# Designing a minibinder against plastocyanin

The target was plastocyanin from Sulfitobacter: MLSKFFLRAATTAAALTCIAGSASAETYRIIMLDYTFFPEISFVQPGDVVIFDNASGQSRDIKADDESWEVRDIGAGTEKSLTIVEGMPNKFISVVPSAGDPAADENGNIQVVGTLNFSVQN

The starting design was a 68-residue minibinder: SEEEEEALELIRKAYELFKEIVERYLRLIEENPDDEEIREMAYQVIYRLAREFLRFVARLLARAEAQQ

This is the structural model for those sequences.
């Protein structure tokens, strides 16, 4: 009687633990062009890895909108990665020099915006 | 031209990425056949991604023409 109940309880706990522990890191790629990202929205979870693939003609930086993280010195034609962690903000930006463009800010820069969306299991 | 060949290579890279993401979300639907919320979300992601892909391709082609 007791061992049967214990086995059921252990099986249930193991099943729940396996489900919770079976989420594996996924790798997502974002292509950086001069004034856009592709995709512009990436659906990710903590533990995933995002690869920033710089297909623009110049070295680029990426930073969180709130500056809590950054990926610097992504050389032209190169890539760097970011591991997604709990608490990251939804938006990241790359600041691109674009003097003379009407959309440019007071320093002559355009902010290219991308999104990390955490609401979906990948 | 070399500019056109570079644009085509980037378009090909974007297409492979687009295809990979679409296949991932279609697989998510197949793995959760009774979950209508997952299906609706997956289609919205794919729809948005298709629009992004077409816009991205248009930007690459325009960039190639400007460099001639």
């Amino acid at each position: 009687m007791l061992s049967k109940f214990f086995l059921r309880a252990a099986t249930t706990a193991a099943a729940l633990t396996c489900i919770a522990g079976s989420a594996s890191a996924e790798t997502y790629r974002i292509i950086m062009l001069d004034y856009t990202f592709f995709p512009e929205i990436s659906f990710v979870q903590p533990g995933d890895v995002v690869i920033f693939d710089n297909a623009s003609g110049q070295s680029r930086d990426i930073k969180a909108d709130d500056e809590s993280w950054e990926v610097r010195d992504i050389g032209a034609g190169t890539e760097k990665s970011l591991t997604i962690v709990e608490g990251m903000p939804n938006k990241f930006i790359s600041v691109v020099p674009s003097a003379g463009d009407p959309a440019a800010d007071e320093n002559g820069n355009i902010q290219v915006v991308g999104t990390l969306n955490f609401s979906v299991q990948n | 031209s070399e500019e056109e060949e570079e644009a085509l290579e980037l378009i090909r890279k974007a297409y492979e990425l687009f295809k990979e993401i679409v296949e991932r979300y279609l697989r998510l639907i197949e793995e959760n056949p009774d979950d209508e919320e997952i299906r609706e979300m997956a289609y919205q992601v794919i729809y948005r991604l298709a629009r992004e892909f077409l816009r991205f391709v248009a930007r690459l082609l325009a960039r190639a023409e400007a460099q001639q």

All structures and outcomes described here were computed predictions about the interface, not measurements.

## The helices around the target's Phe38

Step 1 put valine in place of the binder's Ala14 and glycine in place of Val45. The pair was predicted to be very helpful, and this design became the parent, the best so far and the basis for further substitutions.

Val14, in the first helix, kept alanine's contact with the target's Phe38 and also reached Ile31. Gly45, in the second, gave up contact with the target's Phe43. The binder resettled, bringing Leu10 against the target's Leu33 while Leu60 left it, and Phe56 lost the target's Thr36 and Phe38. Valine may have filled a hydrophobic space, or glycine may have made room, but neither was tested alone.

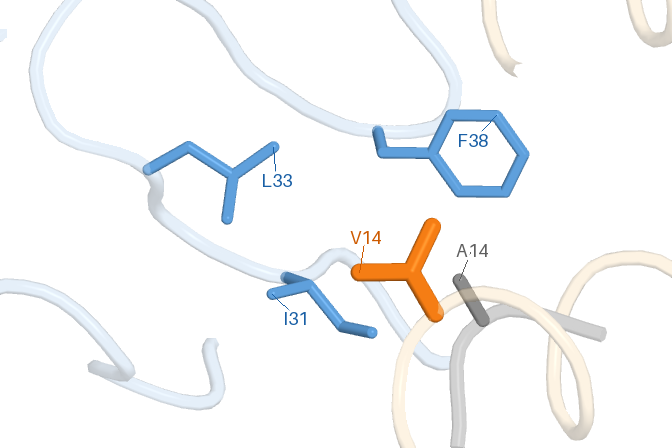
Valine in place of Ala14 near the target's Ile31, Leu33 and Phe38, with the old side chain gray, the new one orange and target residues blue. Each close-up shows one of several predicted models, with close polar atoms joined by dashes; the description keeps to bonds found in a majority of the models.

In step 2, asparagine replaced the binder's Leu17 and glutamine replaced Met41, and binding was predicted to be weaker. Leucine had rested against the target's Arg29, Ile31 and Phe38. Asparagine gained a hydrogen bond to the Arg29 backbone but lost Phe38, while Gln41 only grazed the target's Val120, which methionine had contacted. Polar amides probably made poor replacements for hydrophobic packing, and the parent stayed.

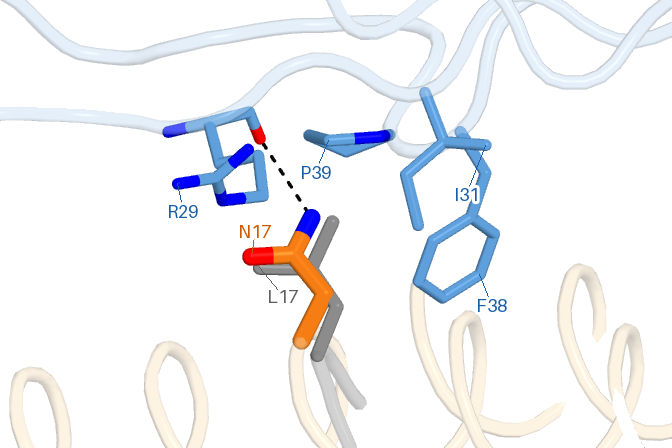
Asparagine in place of Leu17, with the target's Arg29, Ile31, Phe38 and Pro39.

## The second helix along the target's loop

Step 3 tried arginine in place of the binder's Leu49 and aspartate in place of Glu52, a combination predicted to be harmful. Arg49 kept the target's Pro39 but traded Phe38 for Phe43 and a hydrogen bond to the Ile41 backbone. The binder's Arg48 lost its contact with that isoleucine. Asp52 reproduced glutamate's contacts, including the uncomfortable closeness to the target's negative Glu40. Putting a charge on hydrophobic surface may have been the cost, although the shorter acid could also have contributed.

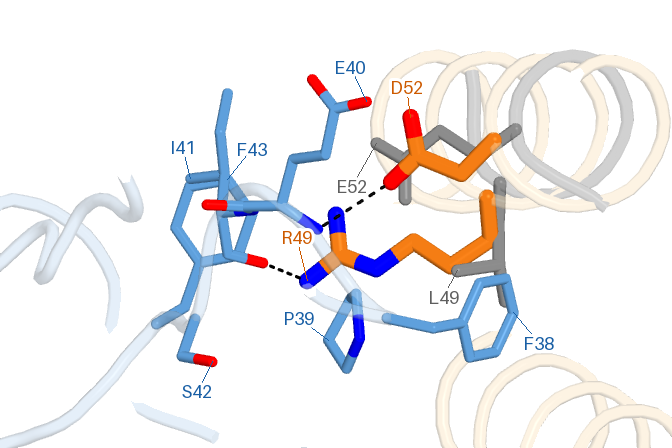
Arginine in place of Leu49 and aspartate in place of Glu52, beside the target's stretch from Phe38 to Phe43.

With isoleucine in place of the binder's Phe53, step 4 was predicted to bind more weakly. Both side chains contacted the target's Phe38, so the contacts alone did not explain the loss. A broad aromatic ring may have fitted that neighbor better than a smaller, branched chain.

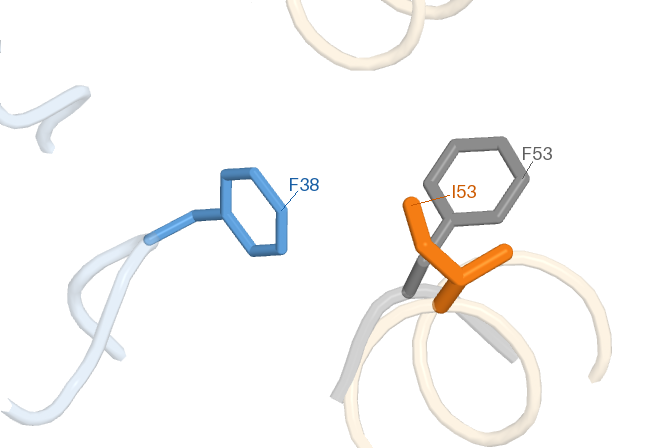
Isoleucine in place of Phe53, next to the target's Phe38.

Step 5 combined arginine in place of the binder's Glu52 with methionine in place of Phe56 and was predicted to be harmful. Arginine turned the charge repulsion with the target's Glu40 into a salt bridge and hydrogen-bonded to Thr36 and the Phe37 backbone. However, it gave up glutamate's contact with Phe38 and hydrogen bond to the Glu40 backbone, and the binder's Arg48 again left the target's Ile41. Met56 kept the target's Leu33 and added Phe38. The old fit may have mattered more than matching charges, but the two substitutions could not be judged separately.

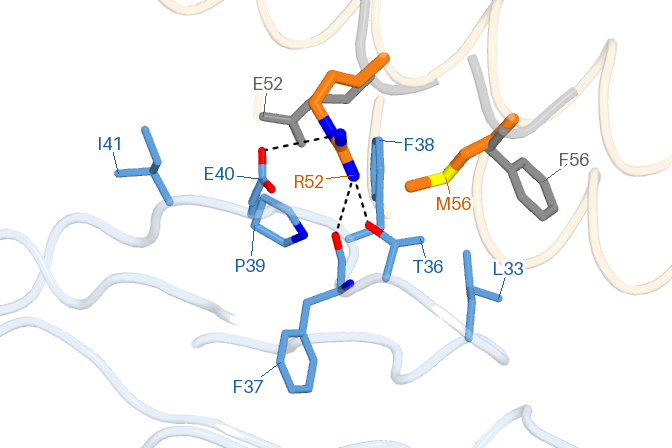
Arginine in place of Glu52 and methionine in place of Phe56, with target residues including Leu33, Thr36, Phe38 and Glu40.

## The first helix against the target's Arg29 and Ile31

Step 6 placed tryptophan at both Leu17 and Phe56 of the binder. Predicted binding was much weaker. Trp17 stayed on the target's Arg29 and Ile31 and hydrogen-bonded to the Arg29 backbone, but lost Phe38, while Trp56 remained on Leu33. The binder moved, gaining contacts with the target's Phe38, Ile41 and Phe43 but pulling Leu10, Lys13 and Met41 away from the target's Leu33, Ile31 and Val120, respectively. The large rings probably did not fit the original arrangement.

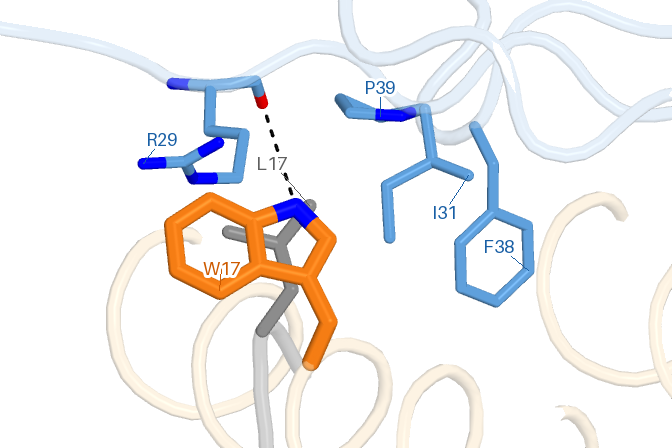
Tryptophan in place of Leu17, with the target's Arg29, Ile31, Phe38 and Pro39.

For step 7, methionine in place of the binder's Leu17 and leucine in place of Arg24 were together predicted to be very harmful. Methionine retained all of leucine's target partners, but Leu24 lost arginine's contact with the target's Tyr28, and the binder changed position. Arginine's long side chain can lie against an aromatic ring, so losing that reach was a plausible cause, though methionine's different shape could also have mattered.

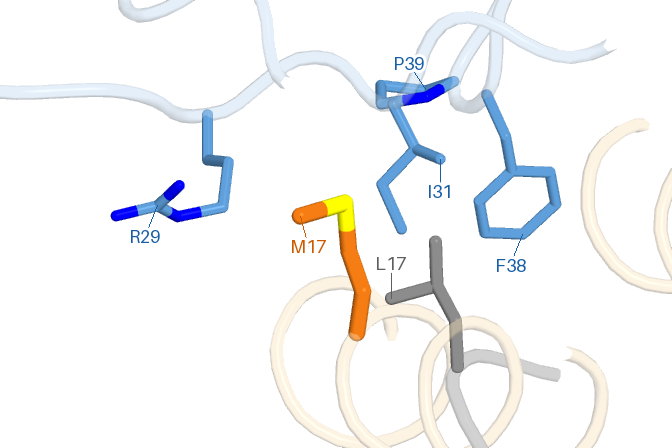
Methionine in place of Leu17, with the target's Arg29, Ile31, Phe38 and Pro39.

## The target's Phe43 and Val120, and the binder's periphery

Step 8 introduced leucine in place of the binder's Ala42 and was predicted to bind more tightly. Alanine, in the second helix, had made no lasting contact, whereas leucine reached the target's Phe43 and Val120. The binder's Ile38 also met Val120, while Met41 moved from Val120 to the target's Ser119. The longer side chain probably buried hydrophobic surface that alanine had left uncovered. This design became the parent.

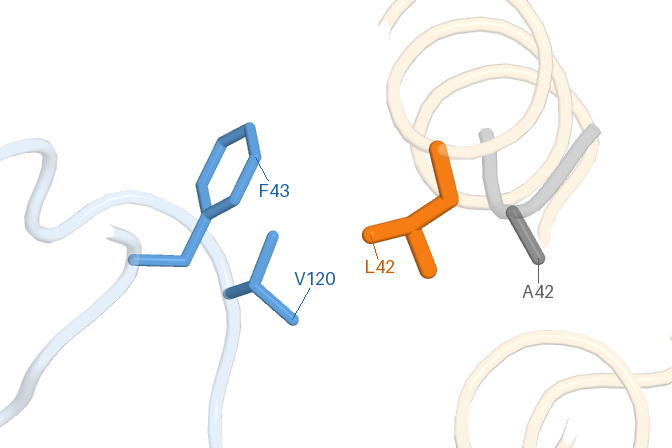
Leucine in place of Ala42, with the target's Phe43 and Val120.

Glycine in place of the binder's Asp34, in step 9, was predicted to be harmless. This position lay in the loop between the helices, and neither residue held a contact with the target, which probably explained the tolerance. With no gain, the substitution was not kept.

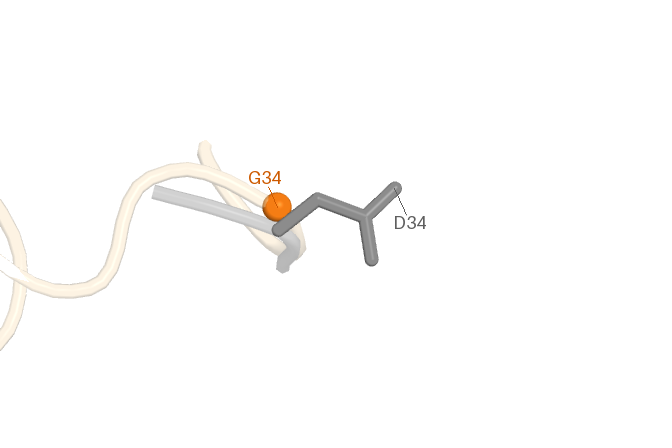
Glycine in place of the binder's Asp34, with no target residue near enough to be drawn.

Step 10 put arginine in place of the binder's Glu5 and leucine in place of Met41, leaving predicted binding about the same. Position 5, early in the first helix, stayed clear of the target with either charge. Leu41 only brushed the target's Phe43 and Ser119, both of which methionine had contacted. The parent was retained.

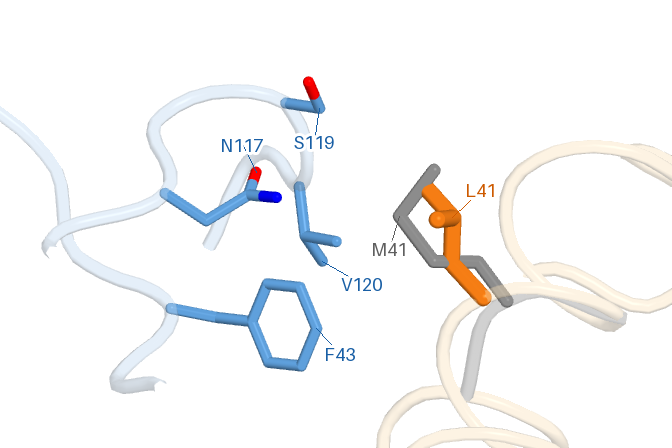
Leucine in place of Met41, with the target's Phe43, Asn117, Ser119 and Val120.

In step 11, arginine in place of the binder's Tyr25 was predicted to be harmless. It preserved tyrosine's contact with the target's Phe43 and added a hydrogen bond to the Ile41 backbone. Such a bond replaces bonds to water, which may be why it brought no clear benefit, and tyrosine stayed.

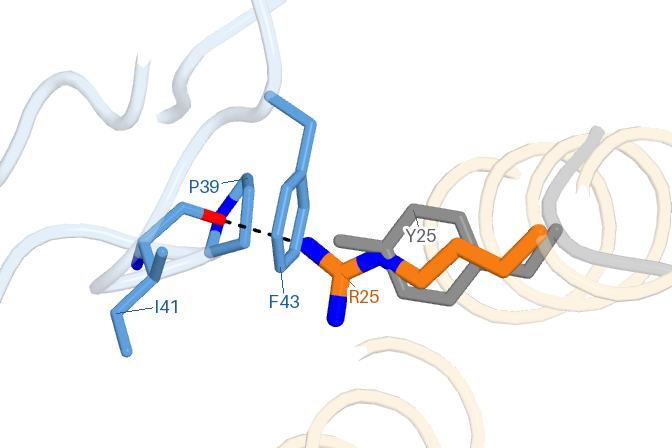
Arginine in place of Tyr25, with the target's Pro39, Ile41 and Phe43.

Step 12 tested leucine in place of the binder's Met41 alone, and predicted binding was essentially unchanged. Contact with the target's Phe43 and Ser119 again became faint. This suggested that methionine's contacts contributed little in this parent, and that step 10 had not concealed two opposing effects. Methionine remained.

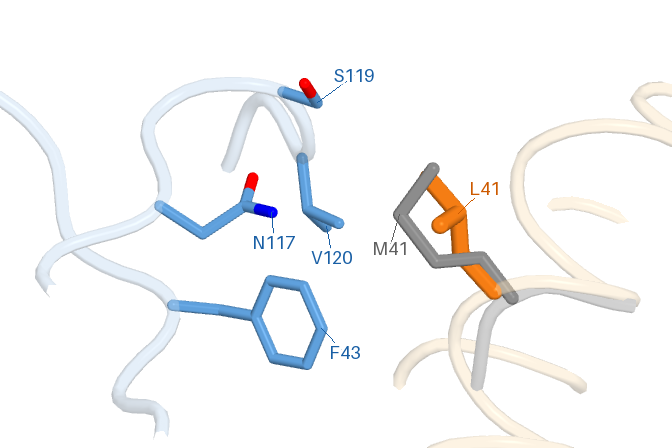
Leucine alone in place of Met41, near the target's Phe43, Asn117, Ser119 and Val120.

## The patch formed by the target's Ile31 and Phe38

Step 13, with isoleucine in place of the binder's Leu17 and threonine in place of Arg55, was predicted to bind more weakly. Ile17 kept the target's Arg29, Ile31 and Phe38, but the binder's Lys13 lost Ile31. Thr55 gave up arginine's marginal contact with the target's Glu40. Both new residues branch close to the backbone and suit helices less well, so altered packing or the loss of positive charge near Glu40 could have been responsible.

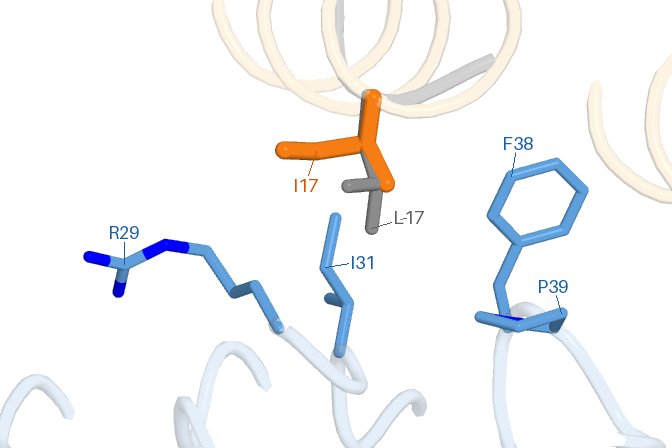
Isoleucine in place of Leu17, with the target's Arg29, Ile31, Phe38 and Pro39.

Step 14 put methionine in place of the binder's Phe18 and was predicted to be harmless. Methionine maintained the contact with the target's Phe38, suggesting that this first-helix position did not require a ring. The parent stood.

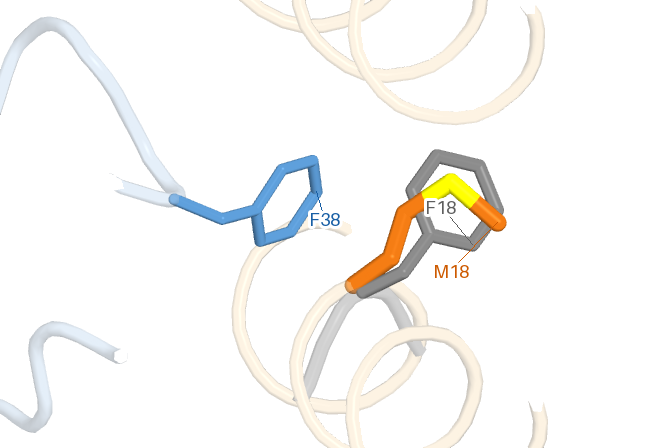
Methionine in place of Phe18, beside the target's Phe38.

Valine in place of the binder's Leu49 made little difference to predicted binding in step 15, and was not carried forward. The shorter side chain lost the target's Pro39 but kept Phe38. Arginine had done the reverse in step 3, hinting that hydrophobic contact with Phe38 mattered more, though that step had included another substitution.

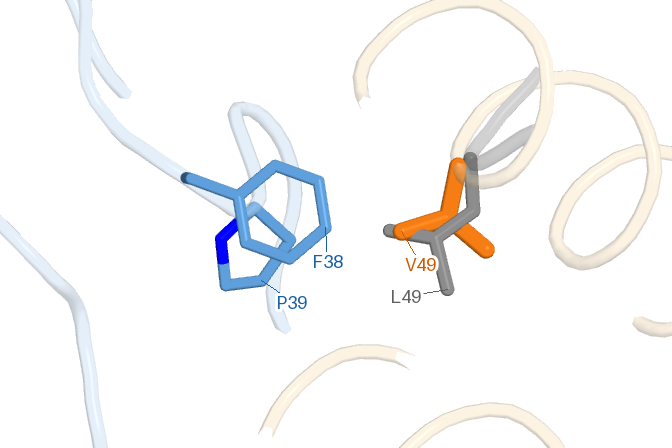
Valine in place of Leu49, with the target's Phe38 and Pro39.

In step 16, aspartate replaced the binder's Val14 and tyrosine replaced Phe56, and the design was predicted to bind much more weakly. Asp14 scarcely reached the target's Ile31 and Phe38, where valine had nestled, while Tyr56 kept Leu33. The binder slipped: Leu10 lost the target's Leu33, and Lys13 lost both Ile31 and its salt bridge to the target's Asp53. A negative charge on a hydrophobic patch was the likelier cause, although tyrosine was not tested separately.

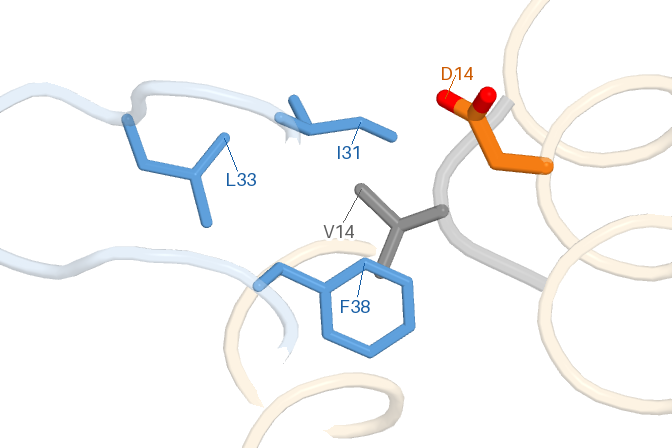
Aspartate in place of Val14, with the target's Ile31, Leu33 and Phe38.

## The whole interface

The best design came from step 8 and carried Val14, Leu42 and Gly45. Its interface was modelled with confidence, and it was predicted to bind much more tightly than the start.

Its sequence was: SEEEEEALELIRKVYELFKEIVERYLRLIEENPDDEEIREMLYQGIYRLAREFLRFVARLLARAEAQQ

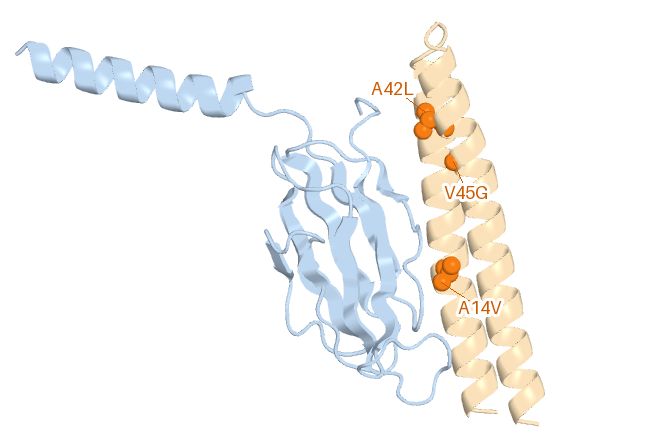
The final complex, with the target pale blue, the binder pale orange and side chains that differ from the start as orange spheres.

The predictions favored hydrophobic cover for the target's Phe38 and nearby Ile31, supplied by binder positions 14, 17, 18, 49 and 53. Valine suited 14, leucine suited 17, and phenylalanine outperformed isoleucine at 53, while 18 tolerated methionine and 49 valine. Leucine at 42, covering the target's Phe43 and Val120, gave the only gain traceable to a single substitution. Glycine at 45 was favored only as tested, together with Val14.

Around these patches, the favored design kept Leu10 and Phe56 on the target's Leu33, Lys13 paired with the target's Asp53, Arg24 against the target's Tyr28, and Glu52 bonded to the target's Glu40 backbone. The predictions disfavored designs with charge at 14 or 49, any tested replacement of Leu17 or Phe56, or a shorter side chain at 24, though all of this evidence came from paired substitutions. New hydrogen bonds and salt bridges never sufficed to improve a design that had lost hydrophobic contacts.